The target is a TnsA endonuclease C-terminal domain-containing protein from Gammaproteobacteria, possibly a single domain of it. The site combines helices bearing aromatic and polar side chains with loops rich in acidic residues. The binder is a nanobody, numbered sequentially along its chain rather than by an antibody scheme. All structures and binding changes here are computed predictions, not observations.

Target sequence: MKYWEEKEIPWAIITEKDFSKTVFLNIQWLYPAQSEELDQSALQNYFNLFVHAFAKNPDELITEVAQGLNVSYDLEPGEALYWLRNLLARHYFLFDLRLHYRKVTASMLTLNGHDEDAGEVKHVSG

Starting nanobody, the first baseline: QVQLQESGGGLVQAGGSLRLSCAASERAFRHYYMGWFRQAPGREREFLAQITSRRGRTYYAESVKDRTTISRDNAKNTVYLEMNNLNADDTGIYFCAALIPDPSSGDWHPGYWGQGTQVTVSS

In silico complex, binder last:
Amino acid sequence: MKYWEEKEIPWAIITEKDFSKTVFLNIQWLYPAQSEELDQSALQNYFNLFVHAFAKNPDELITEVAQGLNVSYDLEPGEALYWLRNLLARHYFLFDLRLHYRKVTASMLTLNGHDEDAGEVKHVSG
Amino acid sequence: QVQLQESGGGLVQAGGSLRLSCAASERAFRHYYMGWFRQAPGREREFLAQITSRRGRTYYAESVKDRTTISRDNAKNTVYLEMNNLNADDTGIYFCAALIPDPSSGDWHPGYWGQGTQVTVSS
């Protein structure tokens, strides 16, 4: 009886800690991509590719959509995810950072205008 | 914008070889799969070879695969085409291209072209 009540309090603290941890992990994954010197035309080409794929697969995880593109276009290993990461870091797509990026489905994304300078704070919900 | 410049064309004797270079801007080169194409007079551009960006996997048109090599040097931002045993049918303008994936066709297509370099094979 008593240990259930004690676990509720630690459970709430663990939940908030896990939530903060998730935001940190997403930012840790995205932040290095912001410093990449990327060709703007290549970014636009891969943005268009992902927009099309996400529209066709709204209930799929964005990482699985990326893997599907890797197979469909015979891309080098990890290349589709590399471009997805860069597009997310540069705000081409927005998602709730309280959800780990590996759990985001295509329908959870918001399309956004391009803004290279805004990848740091705008993507942190809250 | 992707900028590509071919060089190494000219007059070649039948049975001879060609080696073409295509220089790209550093930023454009490392992000693109690259291809070589040619255009004979009065014909459409024909695919010859392509190469992936990092691992350098190669693909060749069946008609030329036995005598053609595509390669790239990422440190020099350059892609190369070598072709041996030339004949009169190899005369044409040779183009390098940066390839982009096209969601409407589900395939790769040349998104950006170089200016081309003339190759003429004399008998």

The first step pairs Tyr33Asn in CDR1 with Tyr112Gln in CDR3. Tyr33 rests against target Leu75 and Glu79 and hydrogen-bonds to Glu79 and the Glu76 backbone, while Tyr112 grazes target Ser41 and Asn45. Computed binding goes down sharply, and the baseline stands. The variant cannot be placed reliably on the target; asparagine may be too short to replace the tyrosine's contacts, though either mutation could be responsible.

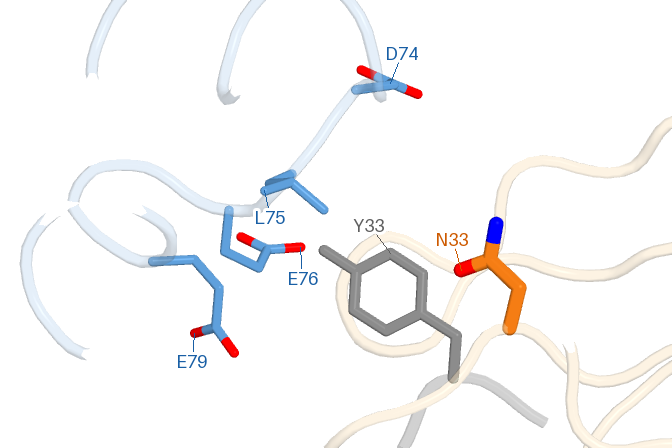
Tyr33Asn, with the old side chain gray, the new one orange, and target Asp74, Leu75, Glu76 and Glu79 blue. Each close-up shows one of several predicted models, with close polar atoms joined by dashes; the description keeps to bonds found in a majority of the models.

The next step combines Ala28Tyr, Tyr33Pro, Tyr59Ser and Gly106Val. Tyr33 has the contacts just described, Tyr59 hydrogen-bonds to target Asp74, Gly106 brushes target Tyr73, and Ala28 has no lasting contact. Predicted affinity is lower, so none is kept. No dependable binding geometry emerges, but losing two tyrosines that hold the same target stretch is a plausible cost.

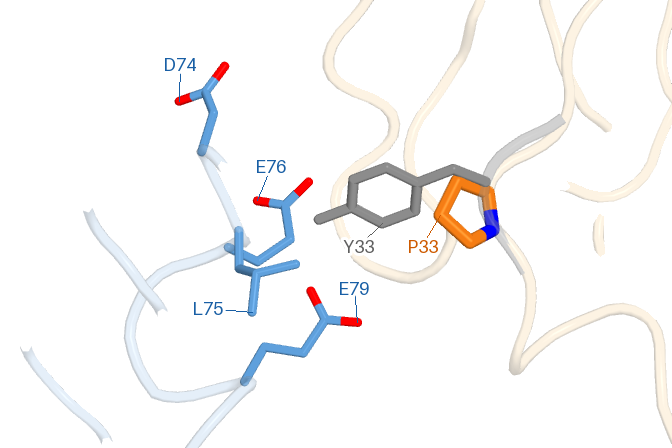
Tyr33Pro beside target Asp74, Leu75, Glu76 and Glu79.

Ser53Arg and Trp108Leu follow. Ser53, in CDR2, hydrogen-bonds through its backbone to target Glu76; Trp108, in CDR3, lies against target Tyr73 and Leu75 and bonds to the Tyr73 backbone. The pair is predicted to be strongly deleterious and is dropped. Its placement is uncertain. Arginine may crowd CDR2, and leucine lacks both the breadth and the hydrogen-bond donor of the indole ring.

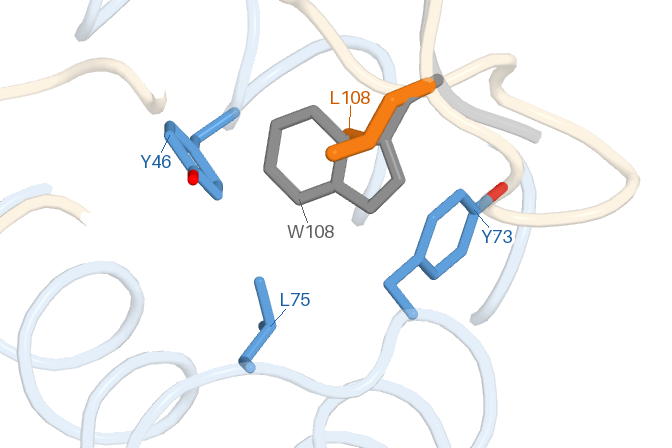
Trp108Leu, laid onto the earlier design's pose, with target Tyr46, Tyr73 and Leu75.

Arg55Glu is tried alone. This CDR2 arginine sits against target Glu76 and Pro77, with a backbone hydrogen bond to Glu76. The modelled interaction gets stronger, and Glu55 enters the baseline. The glutamate keeps those contacts while bringing its negative charge close to Glu76. That would ordinarily be unfavorable, so the contacts do not explain the gain.

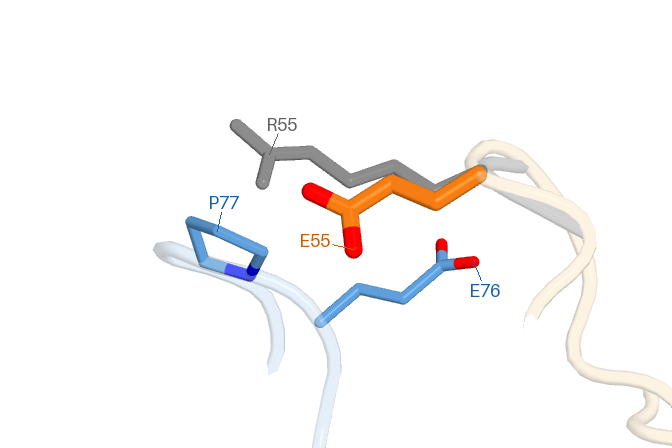
Arg55Glu with target Glu76 and Pro77.

In CDR3, Ser105Arg and Asp107Tyr replace a serine with no stable target contact and an aspartate that skims target Tyr73. Computed binding goes down, and both are discarded. Neither new side chain engages more than the old one. Elsewhere, binder His31 and Tyr32 gain packing, but Arg27 loses its packing against target Asp39 and Trp108 against target Tyr73, so the cost may be indirect.

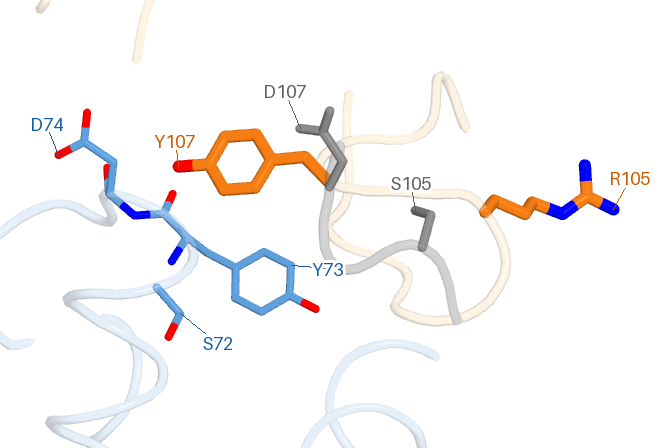
Asp107Tyr and Ser105Arg with target Ser72, Tyr73 and Asp74.

Ser53Glu changes a serine that, in the current baseline, hydrogen-bonds to target Glu76 through both backbone and hydroxyl. Predicted affinity is much lower, and serine stays. There is no trustworthy structure to inspect, but this mutation alone accounts for the loss. A longer side chain probably fits poorly here, and repulsion from Glu76 may add to the penalty.

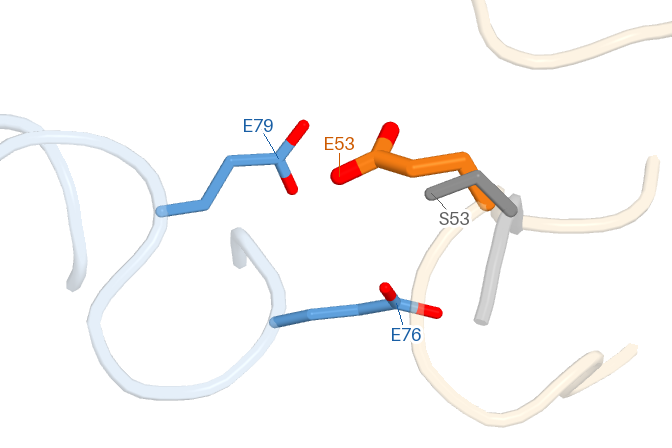
Ser53Glu, laid onto the earlier design's pose, with target Glu76 and Glu79.

Tyr32Trp, Ser53Ile, Tyr59Pro and Trp108Ser span all three binder loops. Tyr32 hydrogen-bonds to target Asp39 and the Ala42 backbone and leans on Ala42. The other three hold target Glu76, Asp74, and Tyr73 with Leu75, respectively. The modelled interaction gets far weaker, leaving the baseline unchanged. No clear binding mode remains, perhaps because several anchors are disturbed at once.

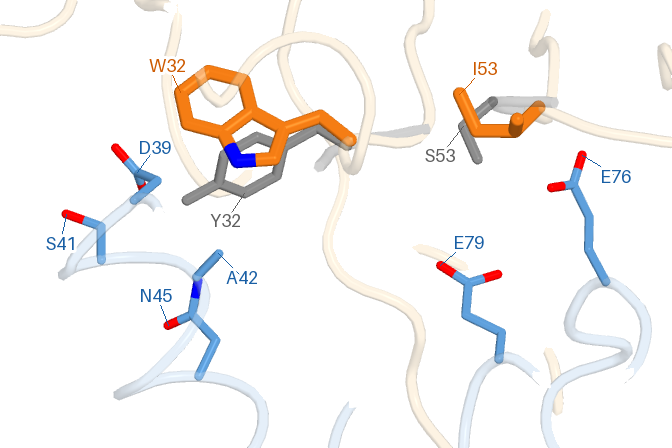
Tyr32Trp and Ser53Ile, laid onto the earlier design's pose, with target Asp39, Ala42, Glu76 and Glu79.

Tyr33Arg comes with Pro110Ala. Tyr33 still contacts target Leu75, Glu76 and Glu79, whereas Pro110 has no steady partner on the target. Computed binding goes up, and both mutations are carried forward. Arg33 forms a salt bridge with target Asp74 and a hydrogen bond to its backbone, while Ala110 stays off the interface. The salt bridge to target Glu76 passes from binder Arg54 to Arg57. A long, positive side chain suits this acidic loop and is the likelier cause, although removing the proline could also help.

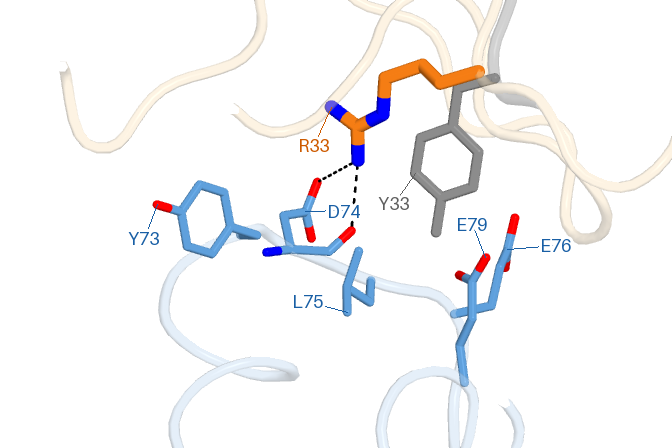
Tyr33Arg with target Tyr73, Asp74, Leu75, Glu76 and Glu79.

Ser53Tyr and Tyr59Ile alter the CDR2 residues bonded to target Glu76 and Asp74, respectively. This step is predicted to be deleterious and is not retained. Both new residues only brush those partners, and the salt bridges from binder Arg33 and Arg57 disappear. Despite a salt bridge gained between binder Arg27 and target Glu37, the thinner polar network around the acidic loop probably explains the decline.

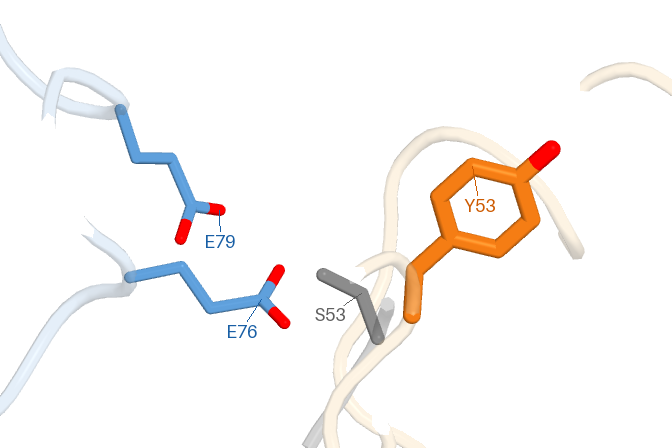
Ser53Tyr with target Glu76 and Glu79.

Another step brings together Tyr32Trp, Gly56Val, Ile100Leu and Gly106Phe. Tyr32 holds target Asp39 and Ala42, Ile100 rests on target Asn45, and the glycines lightly touch target Glu76 and Tyr73, respectively. Computed binding falls steeply, and the set is rejected. The bound arrangement is unresolved. Loss of the tyrosine hydroxyl and added bulk at the glycines are both possible causes.

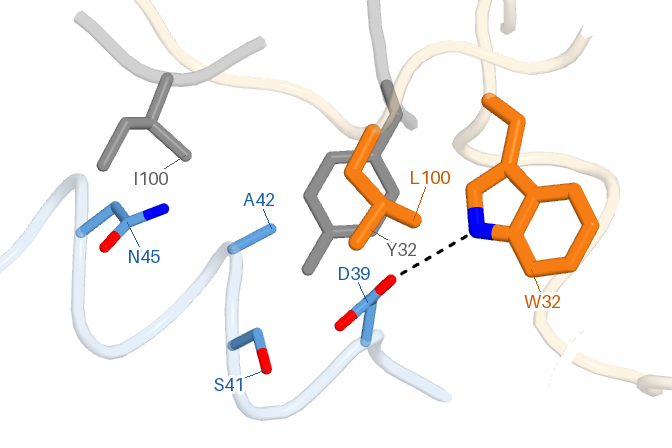
Tyr32Trp and Ile100Leu with target Asp39, Ser41, Ala42 and Asn45.

Arg30His, Arg33Ala, Asp102Leu and Asp107Pro each replace a charged residue. Arg30 hydrogen-bonds to the backbone of target Glu37, Arg33 pairs with target Asp74, and both binder aspartates graze target Tyr73. Predicted affinity is far lower, so the baseline holds. With no reliable complex the reason is tentative, but removing two arginines that engage acidic loops could well be costly.

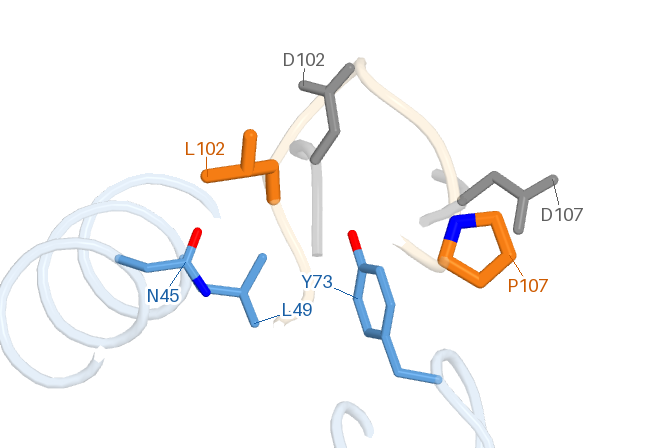
Asp102Leu and Asp107Pro with target Asn45, Leu49 and Tyr73.

Arg54Lys and Gly56Ser both sit by target Glu76, which Arg54 contacts through packing and a backbone hydrogen bond and Gly56 scarcely reaches. The pair is predicted to be neutral and is not adopted. Lys54 preserves the arginine's contacts, and Ser56 adds hydrogen bonds to Glu76. Binder Arg33 loses its salt bridge, however, and Glu55 its packing against target Glu76, so gains and losses may cancel.

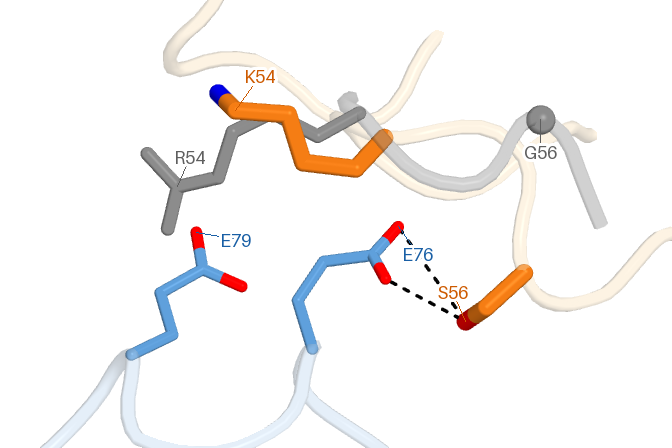
Arg54Lys and Gly56Ser with target Glu76 and Glu79.

The reversion Glu55Arg is combined with Gly106Pro, Asp107Glu and Trp108Phe. Glu55 contacts target Glu76 and Pro77, Gly106 and Asp107 skim target Tyr73, and Trp108 engages target Tyr73 and Leu75. Computed binding is about the same, and the baseline is kept. Arg55 makes its earlier contacts, Glu107 remains peripheral, and Pro106 settles against target Ser72 and Tyr73. Phe108 retains the packing without the hydrogen bond, suggesting that another aromatic ring can serve here. The CDR3 changes may offset a cost of the reversion.

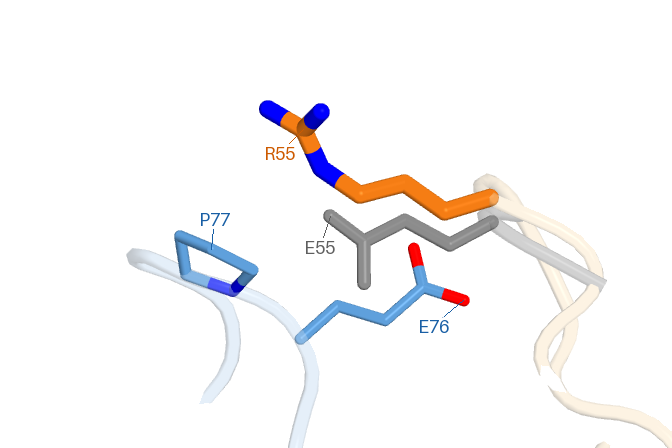
Glu55Arg with target Glu76 and Pro77.

His109Phe changes a single CDR3 residue that has no persistent target contact. The modelled interaction gets weaker, so histidine remains. Phenylalanine makes no steady contact either, leaving the result unexplained by the interface, although an effect on the loop's shape is possible.

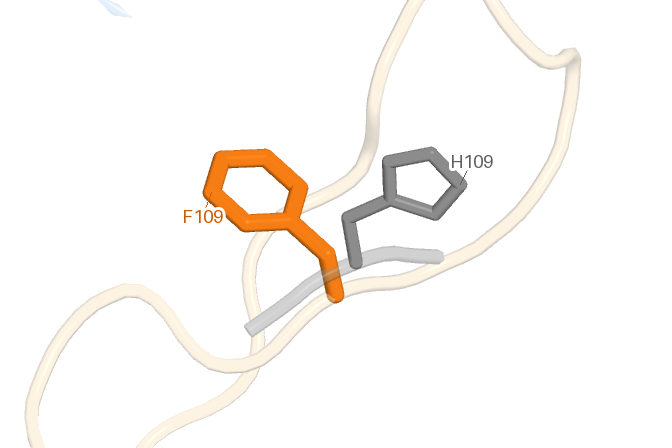
His109Phe, with no target residue close enough to be drawn.

Met34Ile, Ile100Leu, Asp102Asn and Gly106His are tried together. Met34 has no regular target contact, Ile100 lies against target Asn45, and Asp102 and Gly106 brush target Tyr73. Predicted affinity is higher, and all four join the baseline. Leu100 now reaches target Ala42 as well as Asn45, while the backbones of Asn102 and Pro101 hydrogen-bond to target Tyr73 and Asn45, respectively. Ile34 stays out of contact, and His106 touches only lightly. A closer CDR3 fit may outweigh the loss of the binder's Arg33 and Arg57 salt bridges, but no single mutation can be credited.

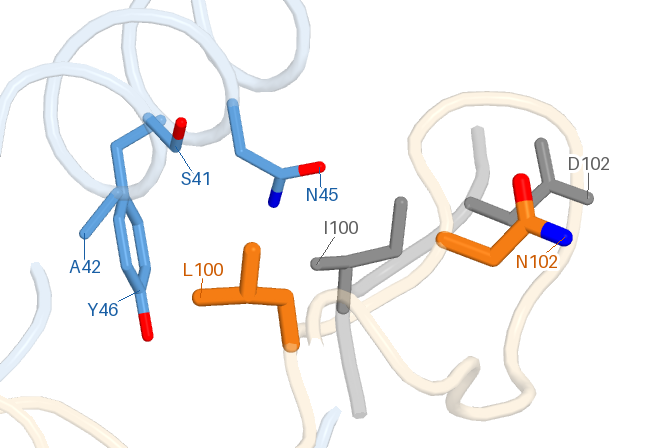
Ile100Leu and Asp102Asn with target Ser41, Ala42, Asn45 and Tyr46.

This baseline is the best design overall, with a confidently modelled interface and much higher predicted affinity than the start. It carries Tyr33Arg, Met34Ile, Arg55Glu, Ile100Leu, Asp102Asn, Gly106His and Pro110Ala.

Final sequence: QVQLQESGGGLVQAGGSLRLSCAASERAFRHYRIGWFRQAPGREREFLAQITSREGRTYYAESVKDRTTISRDNAKNTVYLEMNNLNADDTGIYFCAALLPNPSSHDWHAGYWGQGTQVTVSS

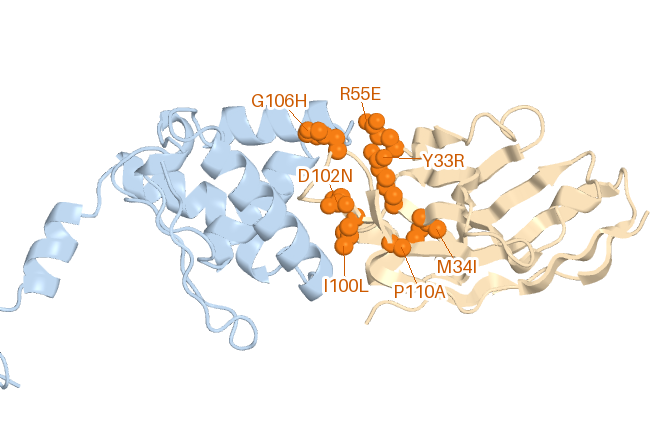
The final complex, with the target pale blue, the binder pale orange, and side chains that differ from the start as orange spheres.

The predictions favor a binder that surrounds the target's acidic loop with hydrogen bonds. Binder Arg33, Arg57 and Tyr59 hold target Asp74, while binder residues 52 to 55 hold target Glu76 through small hydroxyl side chains and backbone groups. Position 53 appears to need a small residue like serine: every larger replacement accompanies weaker computed binding, although only glutamate is tested alone. Charge matching is an incomplete guide, since glutamate is favored over arginine at 55 and the final design does without the Arg33 salt bridge.

Toward the helices, the models favor close packing. Binder His31 meets target Leu38, Tyr82 and Trp83, and Tyr32 offers a ring and hydroxyl to target Asp39 and Ala42. In CDR3, nonpolar Leu100, Pro101 and Pro103 cover the surface around target Asn45 and Leu49, and an aromatic residue at 108 covers target Leu75. Phenylalanine at binder position 109 is disfavored on its own. Tryptophan at 32, loss of Tyr59, short side chains at 33 and nonaromatic residues at 108 are also best avoided, though the predictions against them all come from combined mutations.